Designing a minibinder against a Chitinophaga HAD domain-containing protein

How does a small helical protein hold on to a surface made partly of greasy side chains and partly of exposed backbone? The first calls for close nonpolar packing, the second for hydrogen bonds of the right length and direction. That was the problem posed by this site on a HAD domain-containing protein from Chitinophaga. All structures here were modelled, and every effect on binding is a computed estimate that no experiment has tested.

Target sequence: MKKYILLDIDGVMVPANSWKPPDLDADGFYRFSPVASDQLQWLLVKTAATIILTTSHRTRYSSLQWTEILRRRISAVKDVFTLDDVFNPTSTFHDPTGAVKGSEETGSPLKVHPLFVDSRLVDVAKWAEQFGSYDYVIIDDDSSLNLLAPGVKKHWVKTAPGIGLNDLAAATALEILTFGGK

Starting binder: SKQILIDFAELLLELFGAERLREILRDPDTRKAMKDEGAKAYAKRFPEKAEEFAGVEISDEELIAGVERVLRRQ

Here is the predicted structure of the unmutated complex.
């Protein structure tokens, strides 16, 4: 069964530093933490997971450009998609089983309320509405994800933003991709 | 003000519903996320009160009490 990593960048691959902007690599995008890069490499080798970028930076580059950016930093990266690709039915990511959301019960009280501001919570909730039965993990530091329904929240590996993706977070992500969220 | 806390708690009930709101109260991290996301929603719903609301410090105890008060009226 195909496996997915919903991957954030800030606070995950690029630890937060309130004192200065992140260093840039030669391609003009942020240098990744060496620890985070090693851990994502390890995770991808183990799982062959497809990366879905949730980052606020996702509109800066096409999926082909993102694939190149990530592969320069982490050699196990294959194809990379963004959430914009996932939610665009004409993209190469298009889910052929296309979920029609209407009367389907998710068990979540957080179906998108009009007053929620555009946020990571909304993005992840939309993923779960359409693809919640897939093998997936959410690697993200955003505390709003505490509000996810329990069935979705069990897929979340929260990173500490100053640390990012480390060995403990990567091991948890592997467990989730192998045995489902617990 | 106390009216701001009541209005905020009523908004939280609208956002999450009674059953989910009771679950949220049990966990400090989820309560904090509720407060933070609720504050953004409050500013969107009542833009004329957003500056006043930003100046109000709501303690964890006040938040729990306010939410429990609106839940009892269900």

The binder had 74 residues, so every residue numbered above 100 here is the target's, and every mutation is the binder's. At the start, binder helix 1 laid E14 and L15 against a target loop at H113, with F16 against F116 and L147. From helix 2, R20 hydrogen-bonded to the backbone of L147 and L148. Helix 3 brought A33 and E37 to L147, and A41, K44 and R45 to L115.

Trial 1 made I24G and K44E, and scored far below the starting design. No reliable pose emerged. I24, in helix 2, had grazed L147, while K44 had packed against L115 and hydrogen-bonded to the backbone of P114. Glycine tends to loosen a helix, and glutamate cannot donate to a backbone carbonyl, so either could have been responsible.

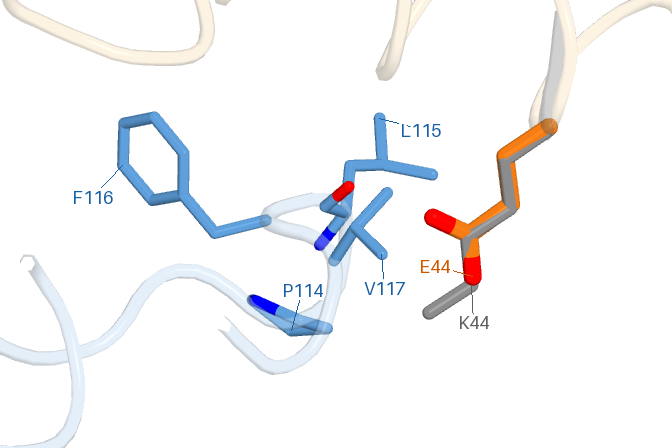
K44E laid onto the earlier design's pose near P114, L115, F116 and V117, with the old side chain gray, the new one orange and target residues blue. The close-ups each come from a single predicted structure, whose polar contacts are dashed; the discussion ignores those that don't recur across predictions.

Trial 2 combined T30S, M34A and K44R, all in helix 3, and was predicted to be advantageous. T30 had only brushed the target, whereas S30 hydrogen-bonded to the backbone of N146. R44 still packed against L115 and now bonded to its backbone instead of that of P114. Position 34 stayed marginal. The new hydrogen bonds may explain the gain, though no mutation was isolated. All three were carried forward.

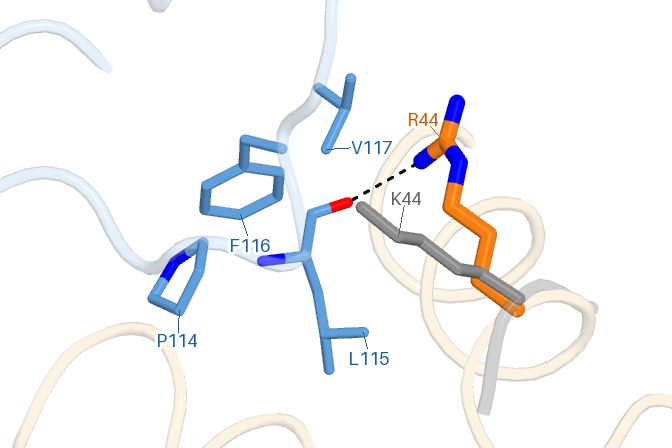
K44R beside target residues P114, L115, F116 and V117.

In trial 3, S30Q with A41D scored far below the best design so far, and the binder could not be placed with confidence. Glutamine may have been too long to reproduce serine's bond to N146, and aspartate put a charge where alanine had rested on the nonpolar L115.

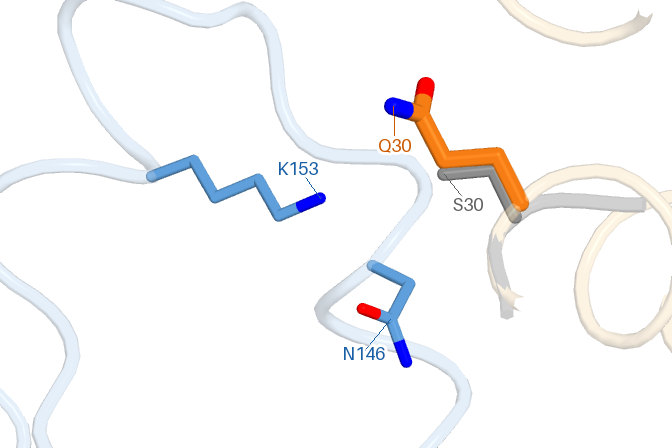
S30Q laid onto the earlier design's pose, near N146 and K153.

Trial 4, E23F with D29E, was predicted to be damaging. Locally, both looked attractive: in helix 2, F23 packed against P150, which glutamate had hardly reached, and in helix 3, E29 formed a salt bridge with K158. But R20, while gaining contact with A149, lost its hydrogen bond to the L148 backbone. That loss may have outweighed an exposed salt bridge, which often contributes little.

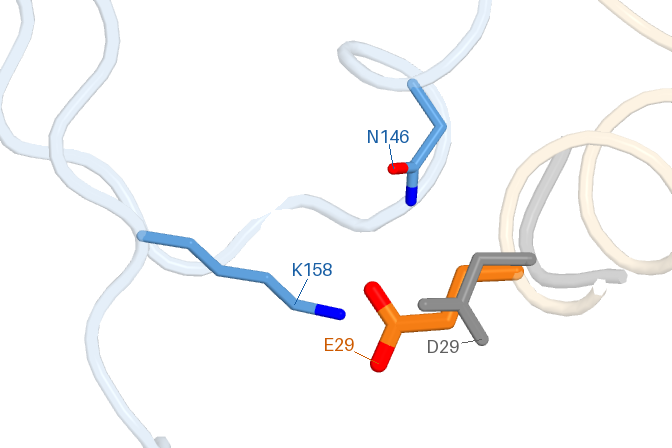
D29E with target residues N146 and K158.

Trial 5 paired E23F with A41M and was predicted to be tolerated, scoring level with the best design so far. Methionine reached both L115 and F116, where alanine had met only L115. F23 again covered P150, and R20 again traded its L148 bond for contact with A149. Gains and losses perhaps cancelled, and neither mutation was kept.

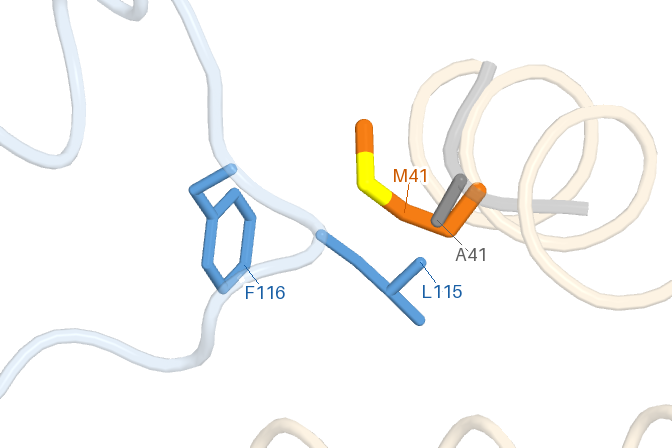
A41M with target residues L115 and F116.

E23M and E37L, in trial 6, scored far below the best design so far. M23 packed against P150, and L37 kept contact with L147 while exchanging S144 for F116. The added nonpolar contacts do not explain such a drop. One possibility is that the polar tip of glutamate suited the neighborhood of S144 better than a branched hydrocarbon did.

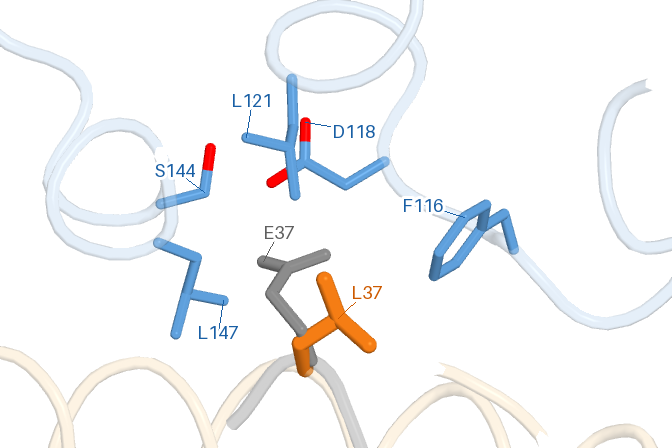
E37L among target residues F116, D118, L121, S144 and L147.

Trial 7 brought R20H together with A41M and scored above the best design so far. R20 had bonded to the L148 backbone and packed against P150; the more compact H20 bonded to the L147 backbone and packed against A149. M41 again spanned L115 and F116. Since methionine had brought no net gain alongside E23F, histidine may have mattered, but it was not tested alone. Both were retained.

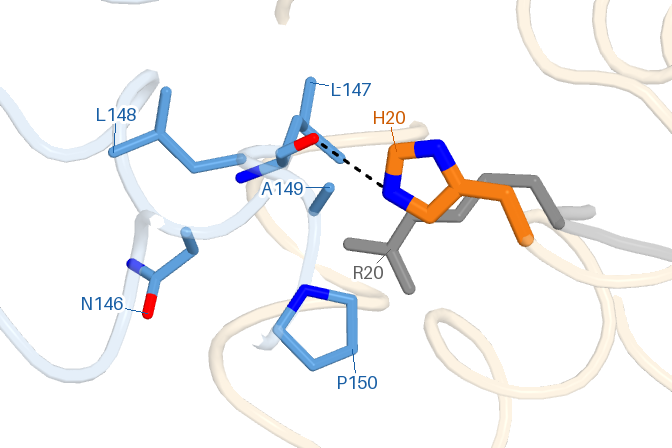
R20H beside the target stretch from N146 to P150.

For trial 8, D29E, S30T and M41A were predicted to be severely damaging. E29 packed against N146 and K158 and regained the salt bridge. T30, however, kept only one of the two hydrogen bonds that serine was by then making, holding K153 but losing the N146 backbone. A41 lost F116 and scarcely reached L115. The salt bridge apparently could not offset these losses.

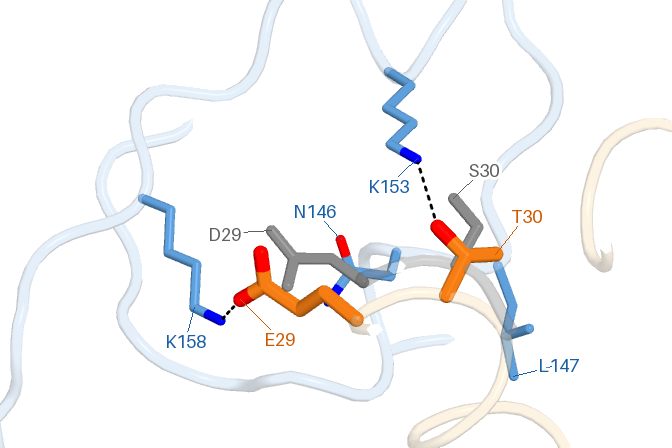
S30T and D29E with target residues N146, L147, K153 and K158.

Trial 9 introduced F16N and E37Q, which scored far below the best design so far. The F16 ring had packed against L147, whereas the small, polar asparagine found no lasting contact. Q37 stayed on L147 but left S144, and R44 lost its bond to the L115 backbone. Both the missing ring and the missing charge were plausible causes.

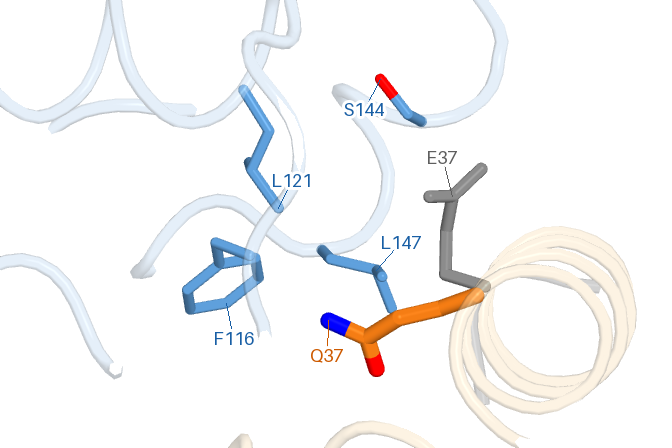
E37Q with target residues F116, L121, S144 and L147.

In trial 10, E23F with E57G was predicted to be advantageous, and both were carried forward. F23 packed against P150, a natural partner because proline's ring sits well against an aromatic face. Position 57, in a binder loop, made no steady target contact before or after, so the contacts cannot explain any part it played. Why might phenylalanine have fared better here? With histidine at position 20, there was no arginine bond to L148 to lose, although an effect of G57 could not be excluded.

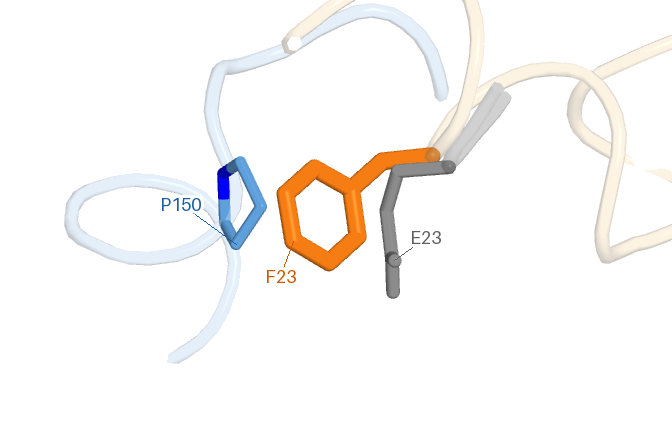
E23F with target residue P150.

Trial 11 made E14T and F16W in helix 1, and scored below the best design so far. E14 had both packed against H113 and hydrogen-bonded to it; the shorter threonine hardly reached it. W16 met F116 and L147 just as phenylalanine had. The loss at H113 was the more visible explanation, though the larger ring may also have fitted less well.

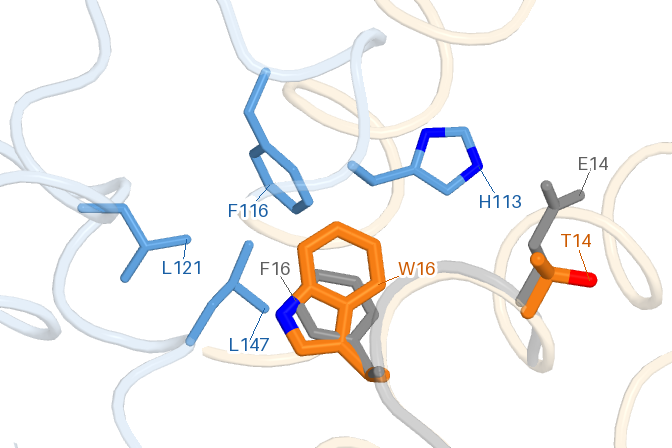
F16W and E14T with target residues H113, F116, L121 and L147.

L11M, S30M and A33N, in trial 12, were predicted to be highly damaging and gave no dependable pose. L11, in helix 1, had been peripheral, just grazing L115. Methionine at position 30 removed the hydroxyl that had bonded to N146 and K153, and asparagine put a larger, polar group where A33 had sat against L147. These two seemed the likelier causes.

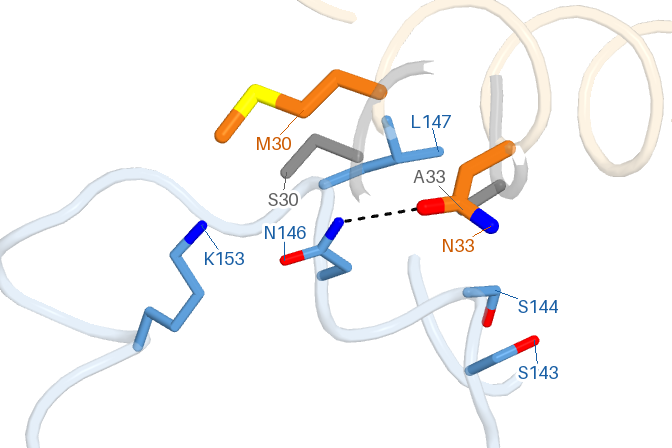
A33N and S30M with target residues S143, S144, N146, L147 and K153.

Trial 13 tried H20E with R44K and scored far below the best design so far. K44 preserved the bond to the L115 backbone and packed against that residue, whereas E20 lost histidine's hold on both L147 and A149. This pointed toward position 20, where arginine and histidine could each donate a hydrogen bond to a backbone carbonyl and glutamate could not.

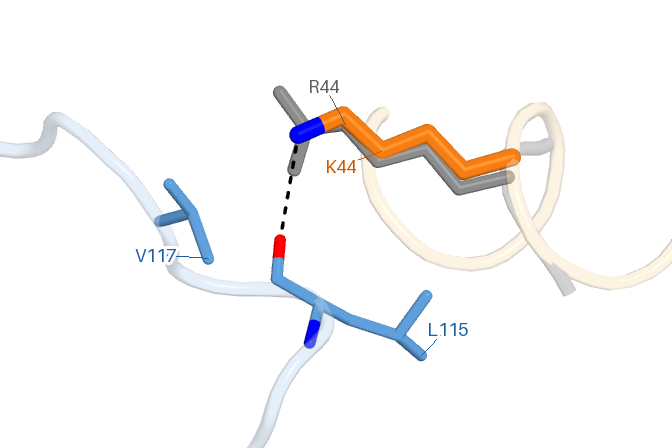
R44K with target residues L115 and V117.

With A34H and E37D, trial 14 also scored far below the best design so far, leaving the binder's placement uncertain. A34 had lain at the edge of L147, where a histidine ring might have been awkward, although methionine had been accommodated at the start. Aspartate kept the charge of E37 but was one carbon shorter, perhaps too short to pack against S144 and L147.

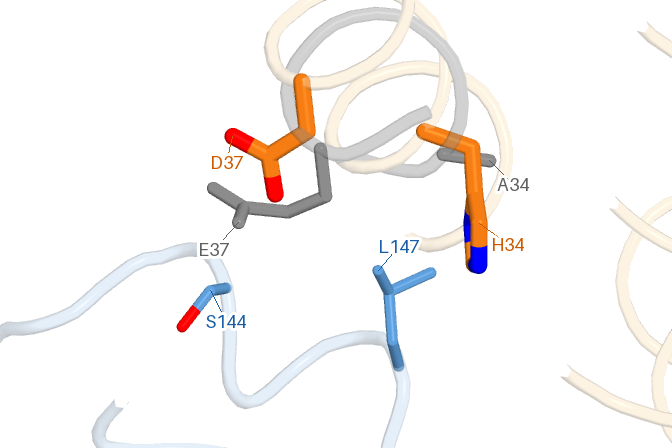
E37D and A34H laid onto the earlier design's pose, near S144 and L147.

Trial 15 combined H20Y, F23M and A33N, and was predicted to be very damaging, with no credible pose. Tyrosine would have moved the hydrogen-bond donor farther out than histidine held it for L147, and methionine removed the ring from P150. A33N appeared in both this variant and trial 12, which suggested crowding against L147 without establishing it.

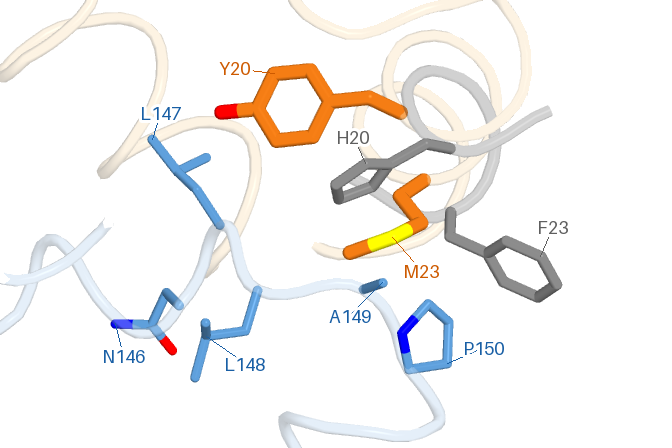
H20Y and F23M laid onto the earlier design's pose, beside N146 through P150.

In trial 16, F23L and E37D scored far below the best design so far and produced no trustworthy complex. Leucine could in principle still have offered P150 a nonpolar surface, and earlier designs had been placed without any ring there. Suspicion therefore fell more on the shortened side chain at position 37, shared with trial 14.

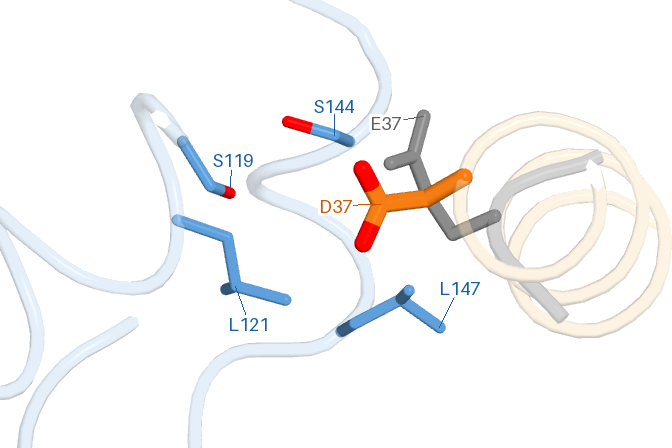
E37D with target residues S119, L121, S144 and L147.

Trial 17 made L15N, M41A and R44G, and was predicted to be damaging. L15 had packed against H113 and F116; N15 instead met L115 and bonded to H113 through its own backbone. A41 kept only L115, and G44 lost the backbone bond there. E14 also let go of H113, and R45 of L115. New contacts from L11 to L115 and from E37 to F116 apparently made up only part of the loss.

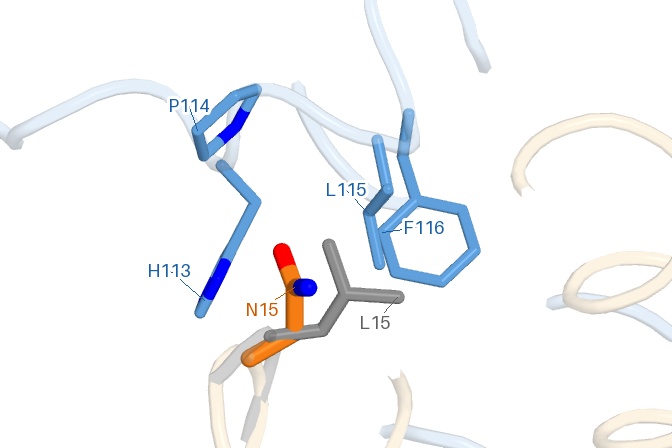
L15N beside target residues H113, P114, L115 and F116.

D29V with E37A, in trial 18, scored far below the best design so far, and no convincing pose was found. D29 had barely reached N146, though valine is a poor helix former. Alanine removed most of the side chain that had lain against S144 and L147. Every variant replacing E37 had now fallen sharply, although each carried a second mutation.

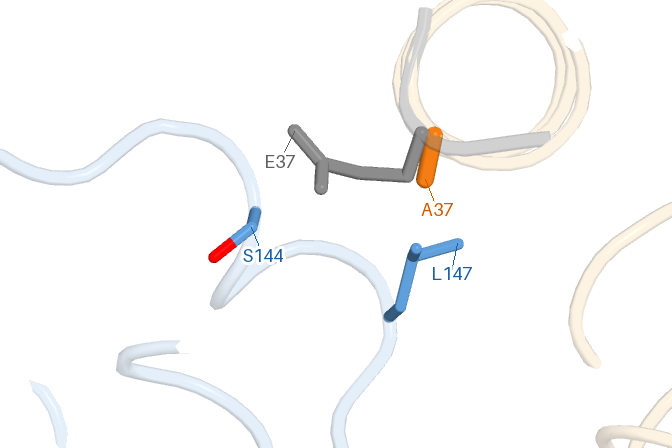
E37A laid onto the earlier design's pose, near S144 and L147.

The best design overall came from trial 10 and carried R20H, E23F, T30S, M34A, A41M, K44R and E57G. It scored far above the start, with a confidently predicted interface.

Final binder: SKQILIDFAELLLELFGAEHLRFILRDPDSRKAAKDEGAKMYARRFPEKAEEFAGVGISDEELIAGVERVLRRQ

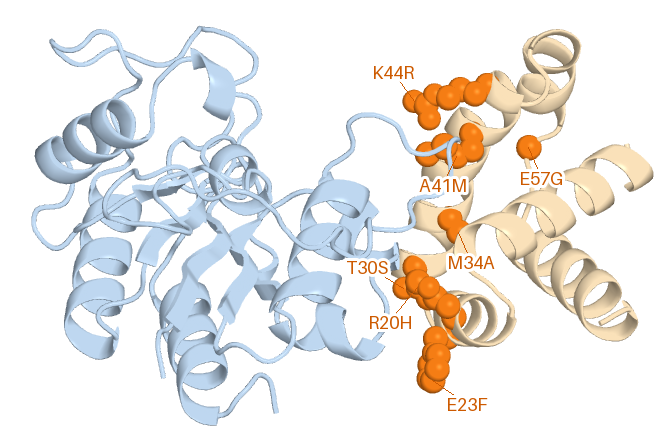
The whole final complex, with the target pale blue, the binder pale orange and side chains that differ from the start as orange spheres.

What, then, did this target want? The predictions favored nonpolar packing around two patches. Target L147 was surrounded by binder F16, I24, the small A33 and the stalk of E37. Target L115 and F116 were bridged by M41, with L15 and F16 also against F116 and R45 against L115. An aromatic ring at binder position 23 covered P150, and was favored in the company of H20 and G57.

Around that packing, the predictions favored polar side chains of the right reach: histidine at 20 for the L147 backbone, serine at 30 for the N146 backbone and K153, a long basic residue at 44 for the L115 backbone, and glutamate at 14 for H113. Full-length glutamate at 37, beside S144, was the most consistent preference.

Because mutations came in groups, the cautions remain inferences. The predictions argued against replacing E37, enlarging S30 or A33, putting acids at 20, 41 or 44, and making 15 or 16 polar. Nor did they reward a salt bridge to K158 when backbone hydrogen bonds were lost alongside it.